Side-chain replacements in a nanobody against a fission yeast protein

The target was the mitochondrial NADH-ubiquinone oxidoreductase 24 kDa subunit homolog C11E3.12 from Schizosaccharomyces pombe.

Target sequence: MKPIRFFKPENLQLAKAILARYPLRFQSAALVPLLDLAQRQHGTWIPPTAMYEIASLAGVSIDYVHSLILAYPNDFFWRPKKPRVRICNSWMCQQAAEEQGNSNWDSQCRSVATKYGFDVENTGCLGNCFQGPAMWINDKIYGVNTKEKLVDIMEALTQKKN

Starting nanobody, numbered sequentially along the chain: EVQLVESGGGLVQPGGSLRLSCAASGFTFSDYAMGWFRQAPGQEREFVALITWSGGSTDYEDSAKGRFTISRDNAKNTVYLQMNSLKPEDTGVYFCAASMGAWYDSRGYDYWGQGTQVTVSS

Here is the predicted structure of the unmutated complex.
Amino acid sequence: MKPIRFFKPENLQLAKAILARYPLRFQSAALVPLLDLAQRQHGTWIPPTAMYEIASLAGVSIDYVHSLILAYPNDFFWRPKKPRVRICNSWMCQQAAEEQGNSNWDSQCRSVATKYGFDVENTGCLGNCFQGPAMWINDKIYGVNTKEKLVDIMEALTQKKN
Amino acid sequence: EVQLVESGGGLVQPGGSLRLSCAASGFTFSDYAMGWFRQAPGQEREFVALITWSGGSTDYEDSAKGRFTISRDNAKNTVYLQMNSLKPEDTGVYFCAASMGAWYDSRGYDYWGQGTQVTVSS
């Protein structure tokens, strides 16, 4: 059975140097820096091939590597990020939408974002409710008060990302 | 084509010594950690010794500590197991194995030799 290969040669040498810093019976201590190295090589997430090679290099099960990734969900990602919108549904943002005549703003935003292939989430206050109803699109904050403006943003983002 | 070929096994009296060799080909030997495993009849393969890809670290199962020495020569693509003060309990087929990482569990090794018989008996 062929061993799984992910790391480029220079990164494989770095991975081995990382592992050499830890006792042979405690190689699992190297998993966090190894996962970080793999994510940086791949871009923004850690593919299954990287997880298997890391497990092999560190002498641990693939399940252990998975559990560690899940333990650090803000730092490690095991799937490509799907574009997403986080709609602030705090009562302050709801009041701002009502004052602007958009009593069903959350529903309208969901409809538009879903049509463009974005995952849609609700979130609490994001700290910028004074700029109208707030939302995060791919981790950038927007004050978006019209459906047309949201569509314009979504078209610009999806046209650049085929 | 990957090959690991063990040699140096045989019959020896208790207290004697043997030196096992494992010649590797078909892969970049200096990238791999190497292990020795032993299998007695009716038993699972059990960890004996391992050595990291550079030779910078080694470890042994408890009964082998102080009696066995694993070493490697990356220029000759060969790993060795020097076995001293041999006991009847050391009897079994000794396998050489290769993996990118240092594994104590035999399931972590990618490549295996066919084994060499070591028999320690009066």

All structures and changes in binding described here were predicted by computer, and none was measured in an experiment.

The first candidate carried Y104→V in the nanobody's CDR3, where the tyrosine rested against target R25. It came out far behind the starting design in the prediction, so the starting design remained the parent, the best design so far and the basis for the next candidate. The valine variant could not be placed reliably on the target. A short, branched side chain probably could not reach the arginine that the broad aromatic ring had covered.

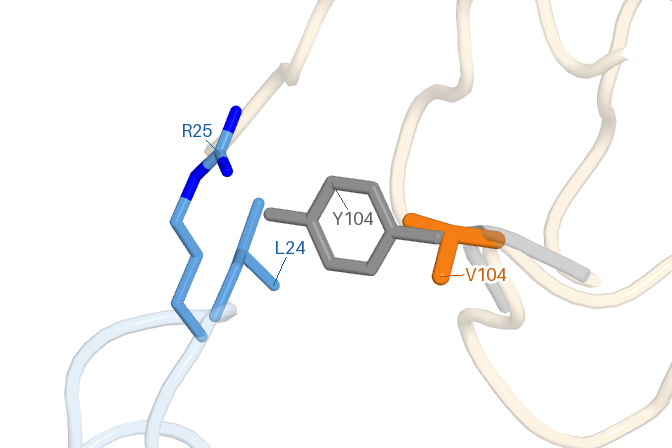
The replacement Y104→V, with the old side chain in gray, the new one in orange, and target residues L24 and R25 in blue. Throughout, dashed lines are the polar contacts of just the one model drawn; the text follows the consensus of the predictions, so the two can differ.

The next replacement, G101→W, also lay in CDR3, at a glycine that only grazed target S56 and L57. The prediction put this candidate far behind the parent. No trustworthy binding arrangement emerged, so contacts could not explain the loss. There may have been no room for an indole ring so close to the target helix, or the loop may have needed the backbone freedom of glycine.

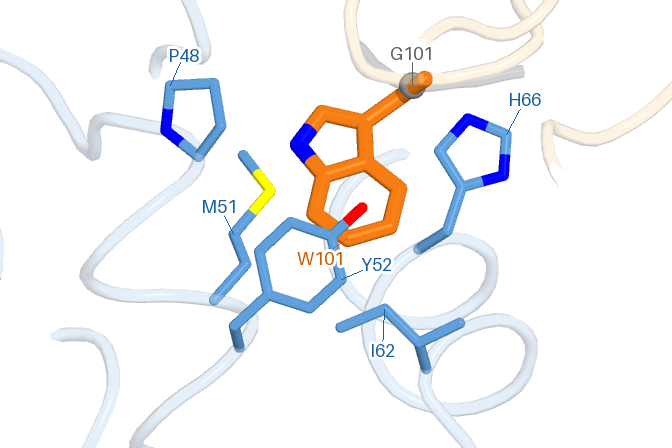
G101→W, with the parent laid onto the candidate's pose and target P48, M51, Y52, I62 and H66 drawn.

One residue along, binder A102 made only light contact with target L24, L57 and G59. The candidate bearing A102→F came out far behind in the prediction and was set aside. Its position on the target was uncertain, but one plausible reading is that the rigid phenyl ring did not fit the space around the alanine's methyl group.

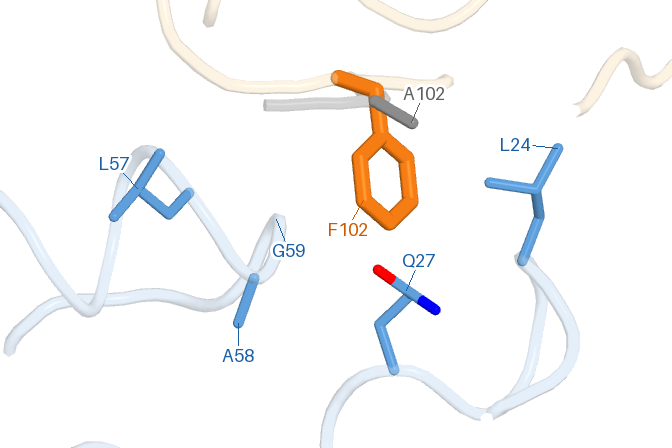
A102→F, shown with target L24, Q27, L57, A58 and G59.

A102→L replaced the same alanine, at the edge of target L24, L57 and G59, with leucine. This candidate came out ahead in the prediction and became the parent. L102 nestled against target L24 and Q27, and its backbone formed a hydrogen bond with the backbone of target L57. Elsewhere in the binder, W53 gained contact with target L19, Y104 reached target L24, and the Y60 backbone hydrogen-bonded to target R25, while M100 lost its contact with target L12 and W103 with target V60. Leucine probably supplied the nonpolar bulk that alanine lacked, in a shape more adaptable than that of phenylalanine.

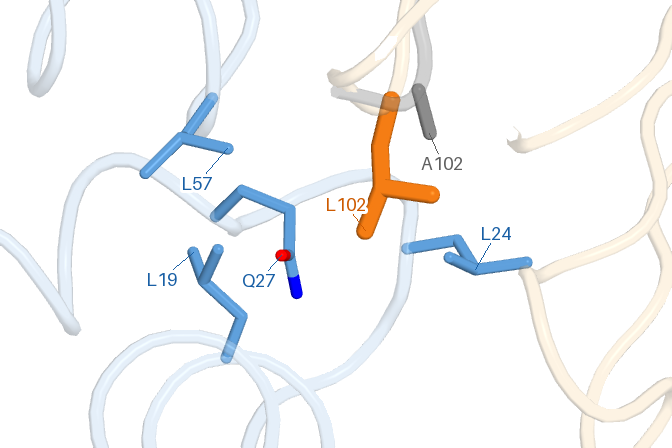
A102→L, shown with target L19, L24, Q27 and L57.

In CDR2 of the new parent, W53 lay against K16 and L19 on a target helix. W53→M left the candidate far behind in the prediction, with no dependable placement on the target. Methionine is also hydrophobic, but it is narrow and flexible, and it was probably a poor substitute for a flat ring spread across the leucine and the hydrocarbon stem of the lysine.

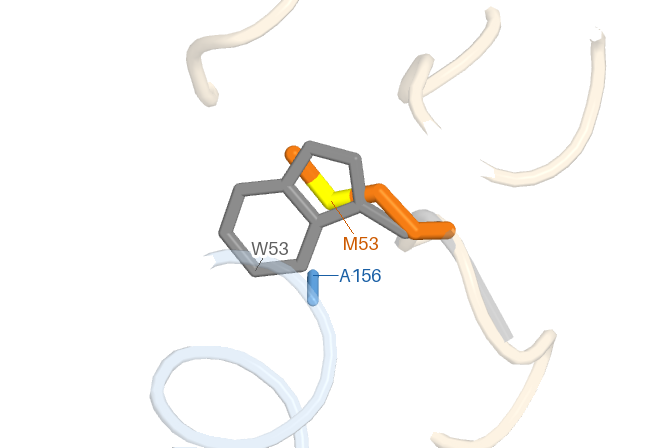
W53→M, with the parent superimposed on the candidate's pose and target A156 drawn.

Back in CDR3, M100→N exchanged a methionine that just brushed target R5 and L57 for a shorter, polar residue. In the prediction, the candidate fell far behind the parent. The modelled complex was too uncertain to show new contacts. Light as the methionine's contacts were, the position seemed to need reach or nonpolar surface, and asparagine offered less of both.

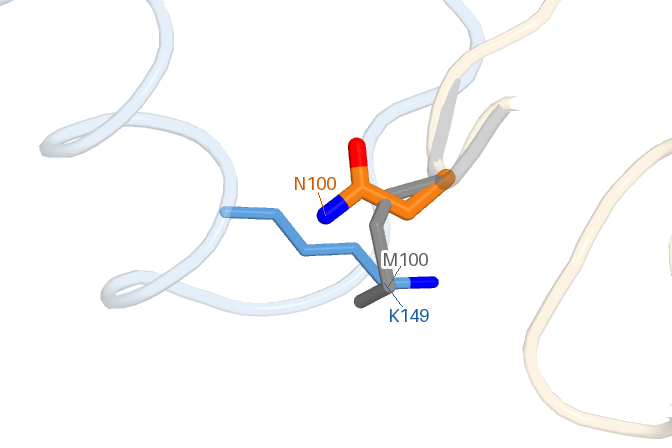
M100→N, with the parent laid onto the candidate's pose and target K149 drawn.

The following candidate carried W103→T. This CDR3 tryptophan hydrogen-bonded to the backbone of target S56 and leaned on both S56 and G59, where a target helix gives way to a loop. The candidate came out far behind in the prediction, and no reliable docked structure was found. Threonine was probably too small to cover that surface, since a target glycine leaves backbone exposed that a flat ring can lie against.

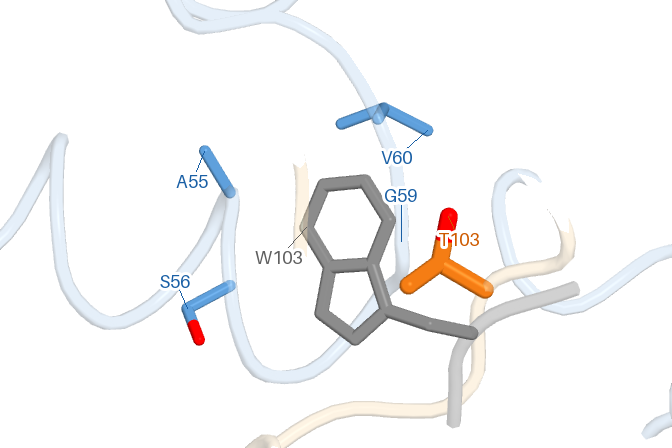
W103→T, shown with target A55, S56, G59 and V60.

M100→W put an aromatic side chain in place of the binder methionine that loosely touched target R5 and L57. The prediction placed this candidate far ahead, and it became the parent, carrying L102 with it. W100 settled against target P3, R5, L12 and L57 and made a hydrogen bond to target E53. Binder W103 regained its contact with target V60, although binder D31 lost its salt bridge to target K16. The indole likely suited this site because it offered a wide face to the proline, the leucines and the arginine's stem, together with an NH group able to bond to glutamate. That reading also fits the order at this position, with tryptophan ahead of methionine and methionine ahead of asparagine.

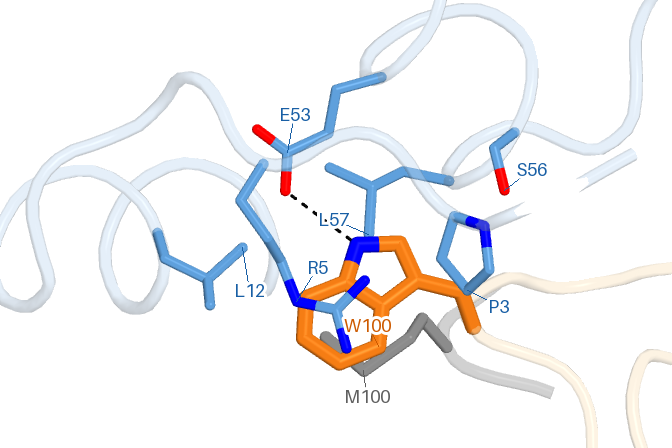
M100→W, shown with target P3, R5, L12, E53, S56 and L57.

In CDR1, D31→W altered a residue whose remaining link to the target was a hydrogen bond from its backbone to K16. The candidate finished far behind the parent in the prediction. It had no well-defined pose, which left the cause unclear. A backbone bond can in principle survive a change of side chain, but tryptophan may have crowded the interface, or the aspartate's charge may still have helped near the lysine.

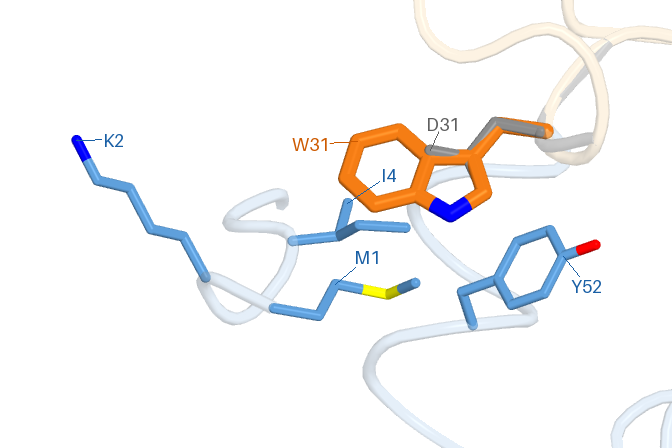
D31→W, with the parent superimposed on the candidate's pose and target M1, K2, I4 and Y52 drawn.

W103→Q was made next, at a binder tryptophan that now covered target S56, G59 and V60 and still bonded to the S56 backbone. This candidate came out far behind in the prediction. Glutamine kept the hydrogen bond but gave up the packing, while neighboring Y104 gained a hydrogen bond to target R25 and lost contact with target L24. The result suggested that much of the tryptophan's value lay in the surface it covered.

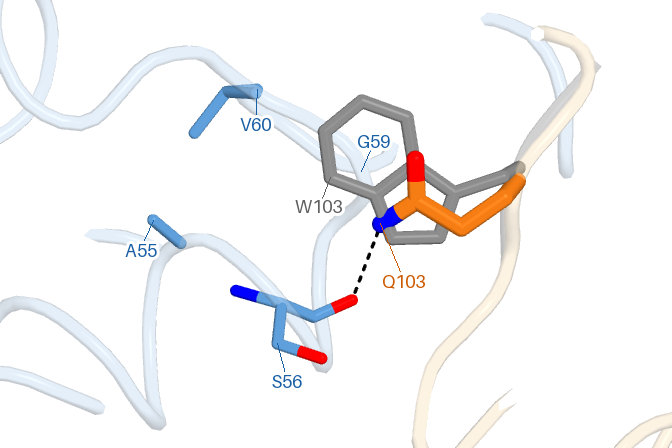
W103→Q, shown with target A55, S56, G59 and V60.

Near the end of CDR3, D110 sat against target P3, and D110→N removed its charge while keeping nearly the same shape. The candidate came out ahead in the prediction and took over as the parent, with W100 and L102 retained. In place of the contact with P3, N110 hydrogen-bonded to the backbone of target M1 through both its own backbone and its side chain. An amide can donate a hydrogen bond, which a charged carboxylate cannot, and this may have made asparagine the better partner for the exposed backbone at the start of the target chain.

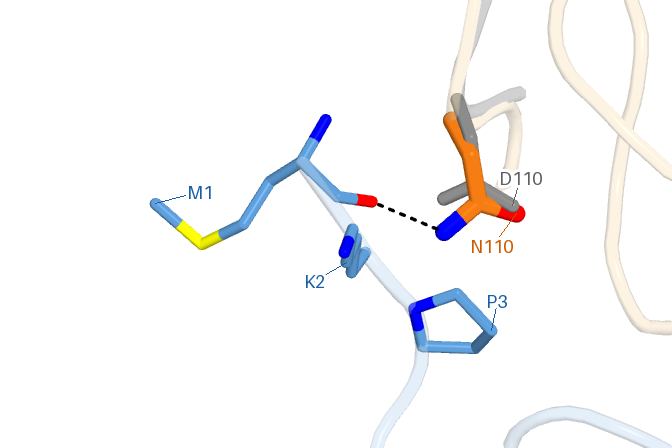
D110→N, shown with target M1, K2 and P3.

On this parent, W103→N replaced the indole that bonded to the backbone of target S56 and lay across S56, G59 and V60. The prediction left the candidate far behind. N103 only skimmed target S56 and G59 and made no hydrogen bond there, probably because it was too short. New contacts of binder N110 with target P3 and binder Y111 with target K2 evidently did not make up the difference.

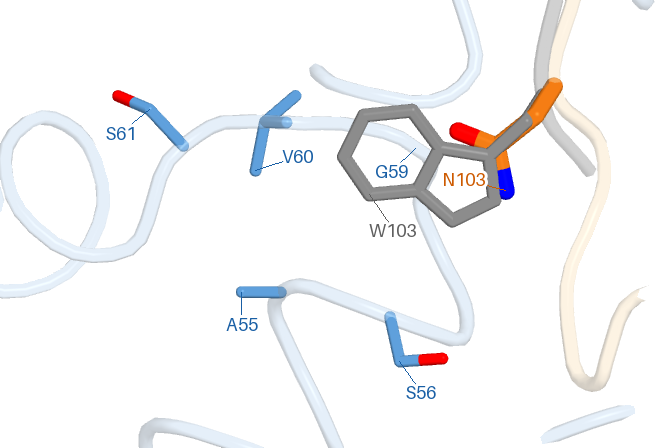
W103→N, shown with target A55, S56, G59, V60 and S61.

W103→Q was then tried in the parent containing N110, where the tryptophan had the same contacts with target S56, G59 and V60. It came out behind in the prediction, by a smaller margin than on the earlier parent. Q103 again kept the bond to the target S56 backbone without the packing, and binder N110 picked up contact with target P3. Glutamine's extra methylene probably let it reach a bond that asparagine missed, and N110 may have cushioned the loss of the ring.

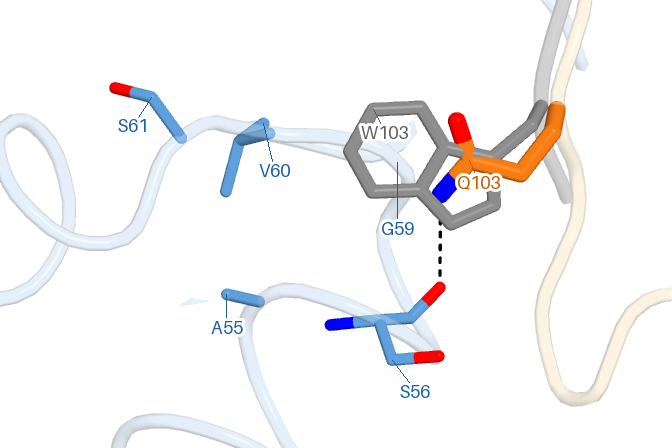
W103→Q in the N110 parent, shown with target A55, S56, G59, V60 and S61.

W103→T was also made in this parent, again removing the ring that met target S56, G59 and V60. The candidate came out behind in the prediction, and the parent was kept. Unlike the earlier threonine variant, it could be placed on the target, with T103 in faint contact with target G59. Binder W100 gained packing against target E53, and binder N110 against target P3. W100 and N110 may together have steadied the complex, although this comparison could not separate their effects. The contacts did not clearly explain why threonine cost less than asparagine.

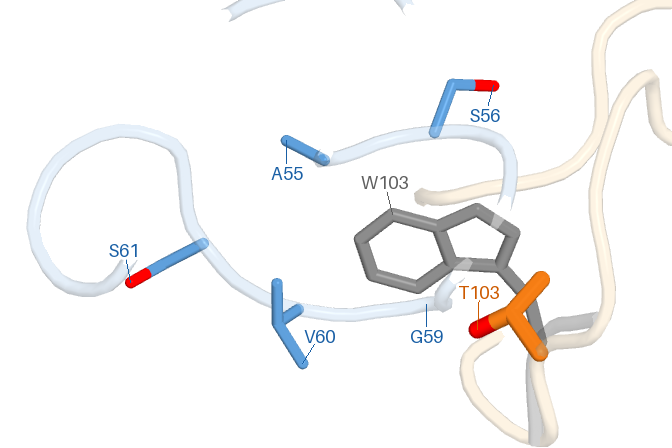
W103→T in the N110 parent, shown with target A55, S56, G59, V60 and S61.

The best design overall combined A102→L, M100→W and D110→N. It came out far ahead of the starting nanobody in the prediction, and its interface was modelled with confidence.

Final sequence: EVQLVESGGGLVQPGGSLRLSCAASGFTFSDYAMGWFRQAPGQEREFVALITWSGGSTDYEDSAKGRFTISRDNAKNTVYLQMNSLKPEDTGVYFCAASWGLWYDSRGYNYWGQGTQVTVSS

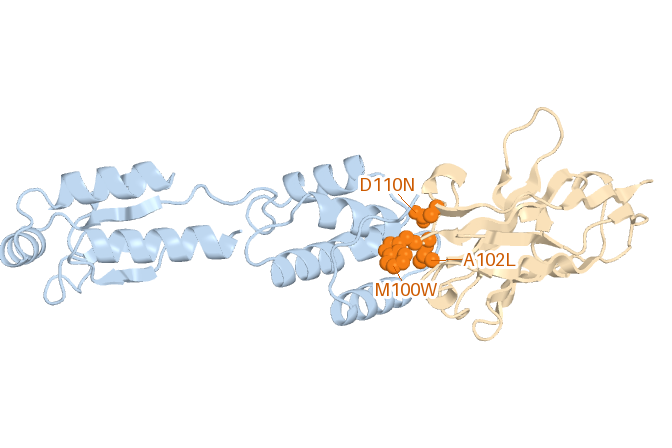
The whole final complex, with the target in pale blue, the binder in pale orange, and the side chains that differ from the start as orange spheres.

Against this target, the predictions favored an interface carried largely by CDR3. They preferred tryptophan at binder position 100, spanning target P3, R5, L12 and L57 and bonding to E53, and a medium-sized aliphatic residue, leucine, at 102 beside target Q27 and L57. At 103, tryptophan lying over target S56, G59 and V60 came out ahead of every alternative tried. A neutral amide at 110 suited the backbone of target M1. The predictions also favored keeping the binder's aromatic W53 against target K16 and Y104 against target L24 and R25, although each was compared with only one alternative. Binder D59 retained a salt bridge to target R25, and binder K65 placed a like charge near that arginine, but neither position was varied.

The predictions disfavored tryptophan at binder positions 31 and 101, phenylalanine at 102, smaller polar residues at 100 and 103, and loss of the rings at 53 and 104. Added bulk helped only at particular positions, and at 103 a preserved hydrogen bond did not make up for the loss of a broad aromatic surface.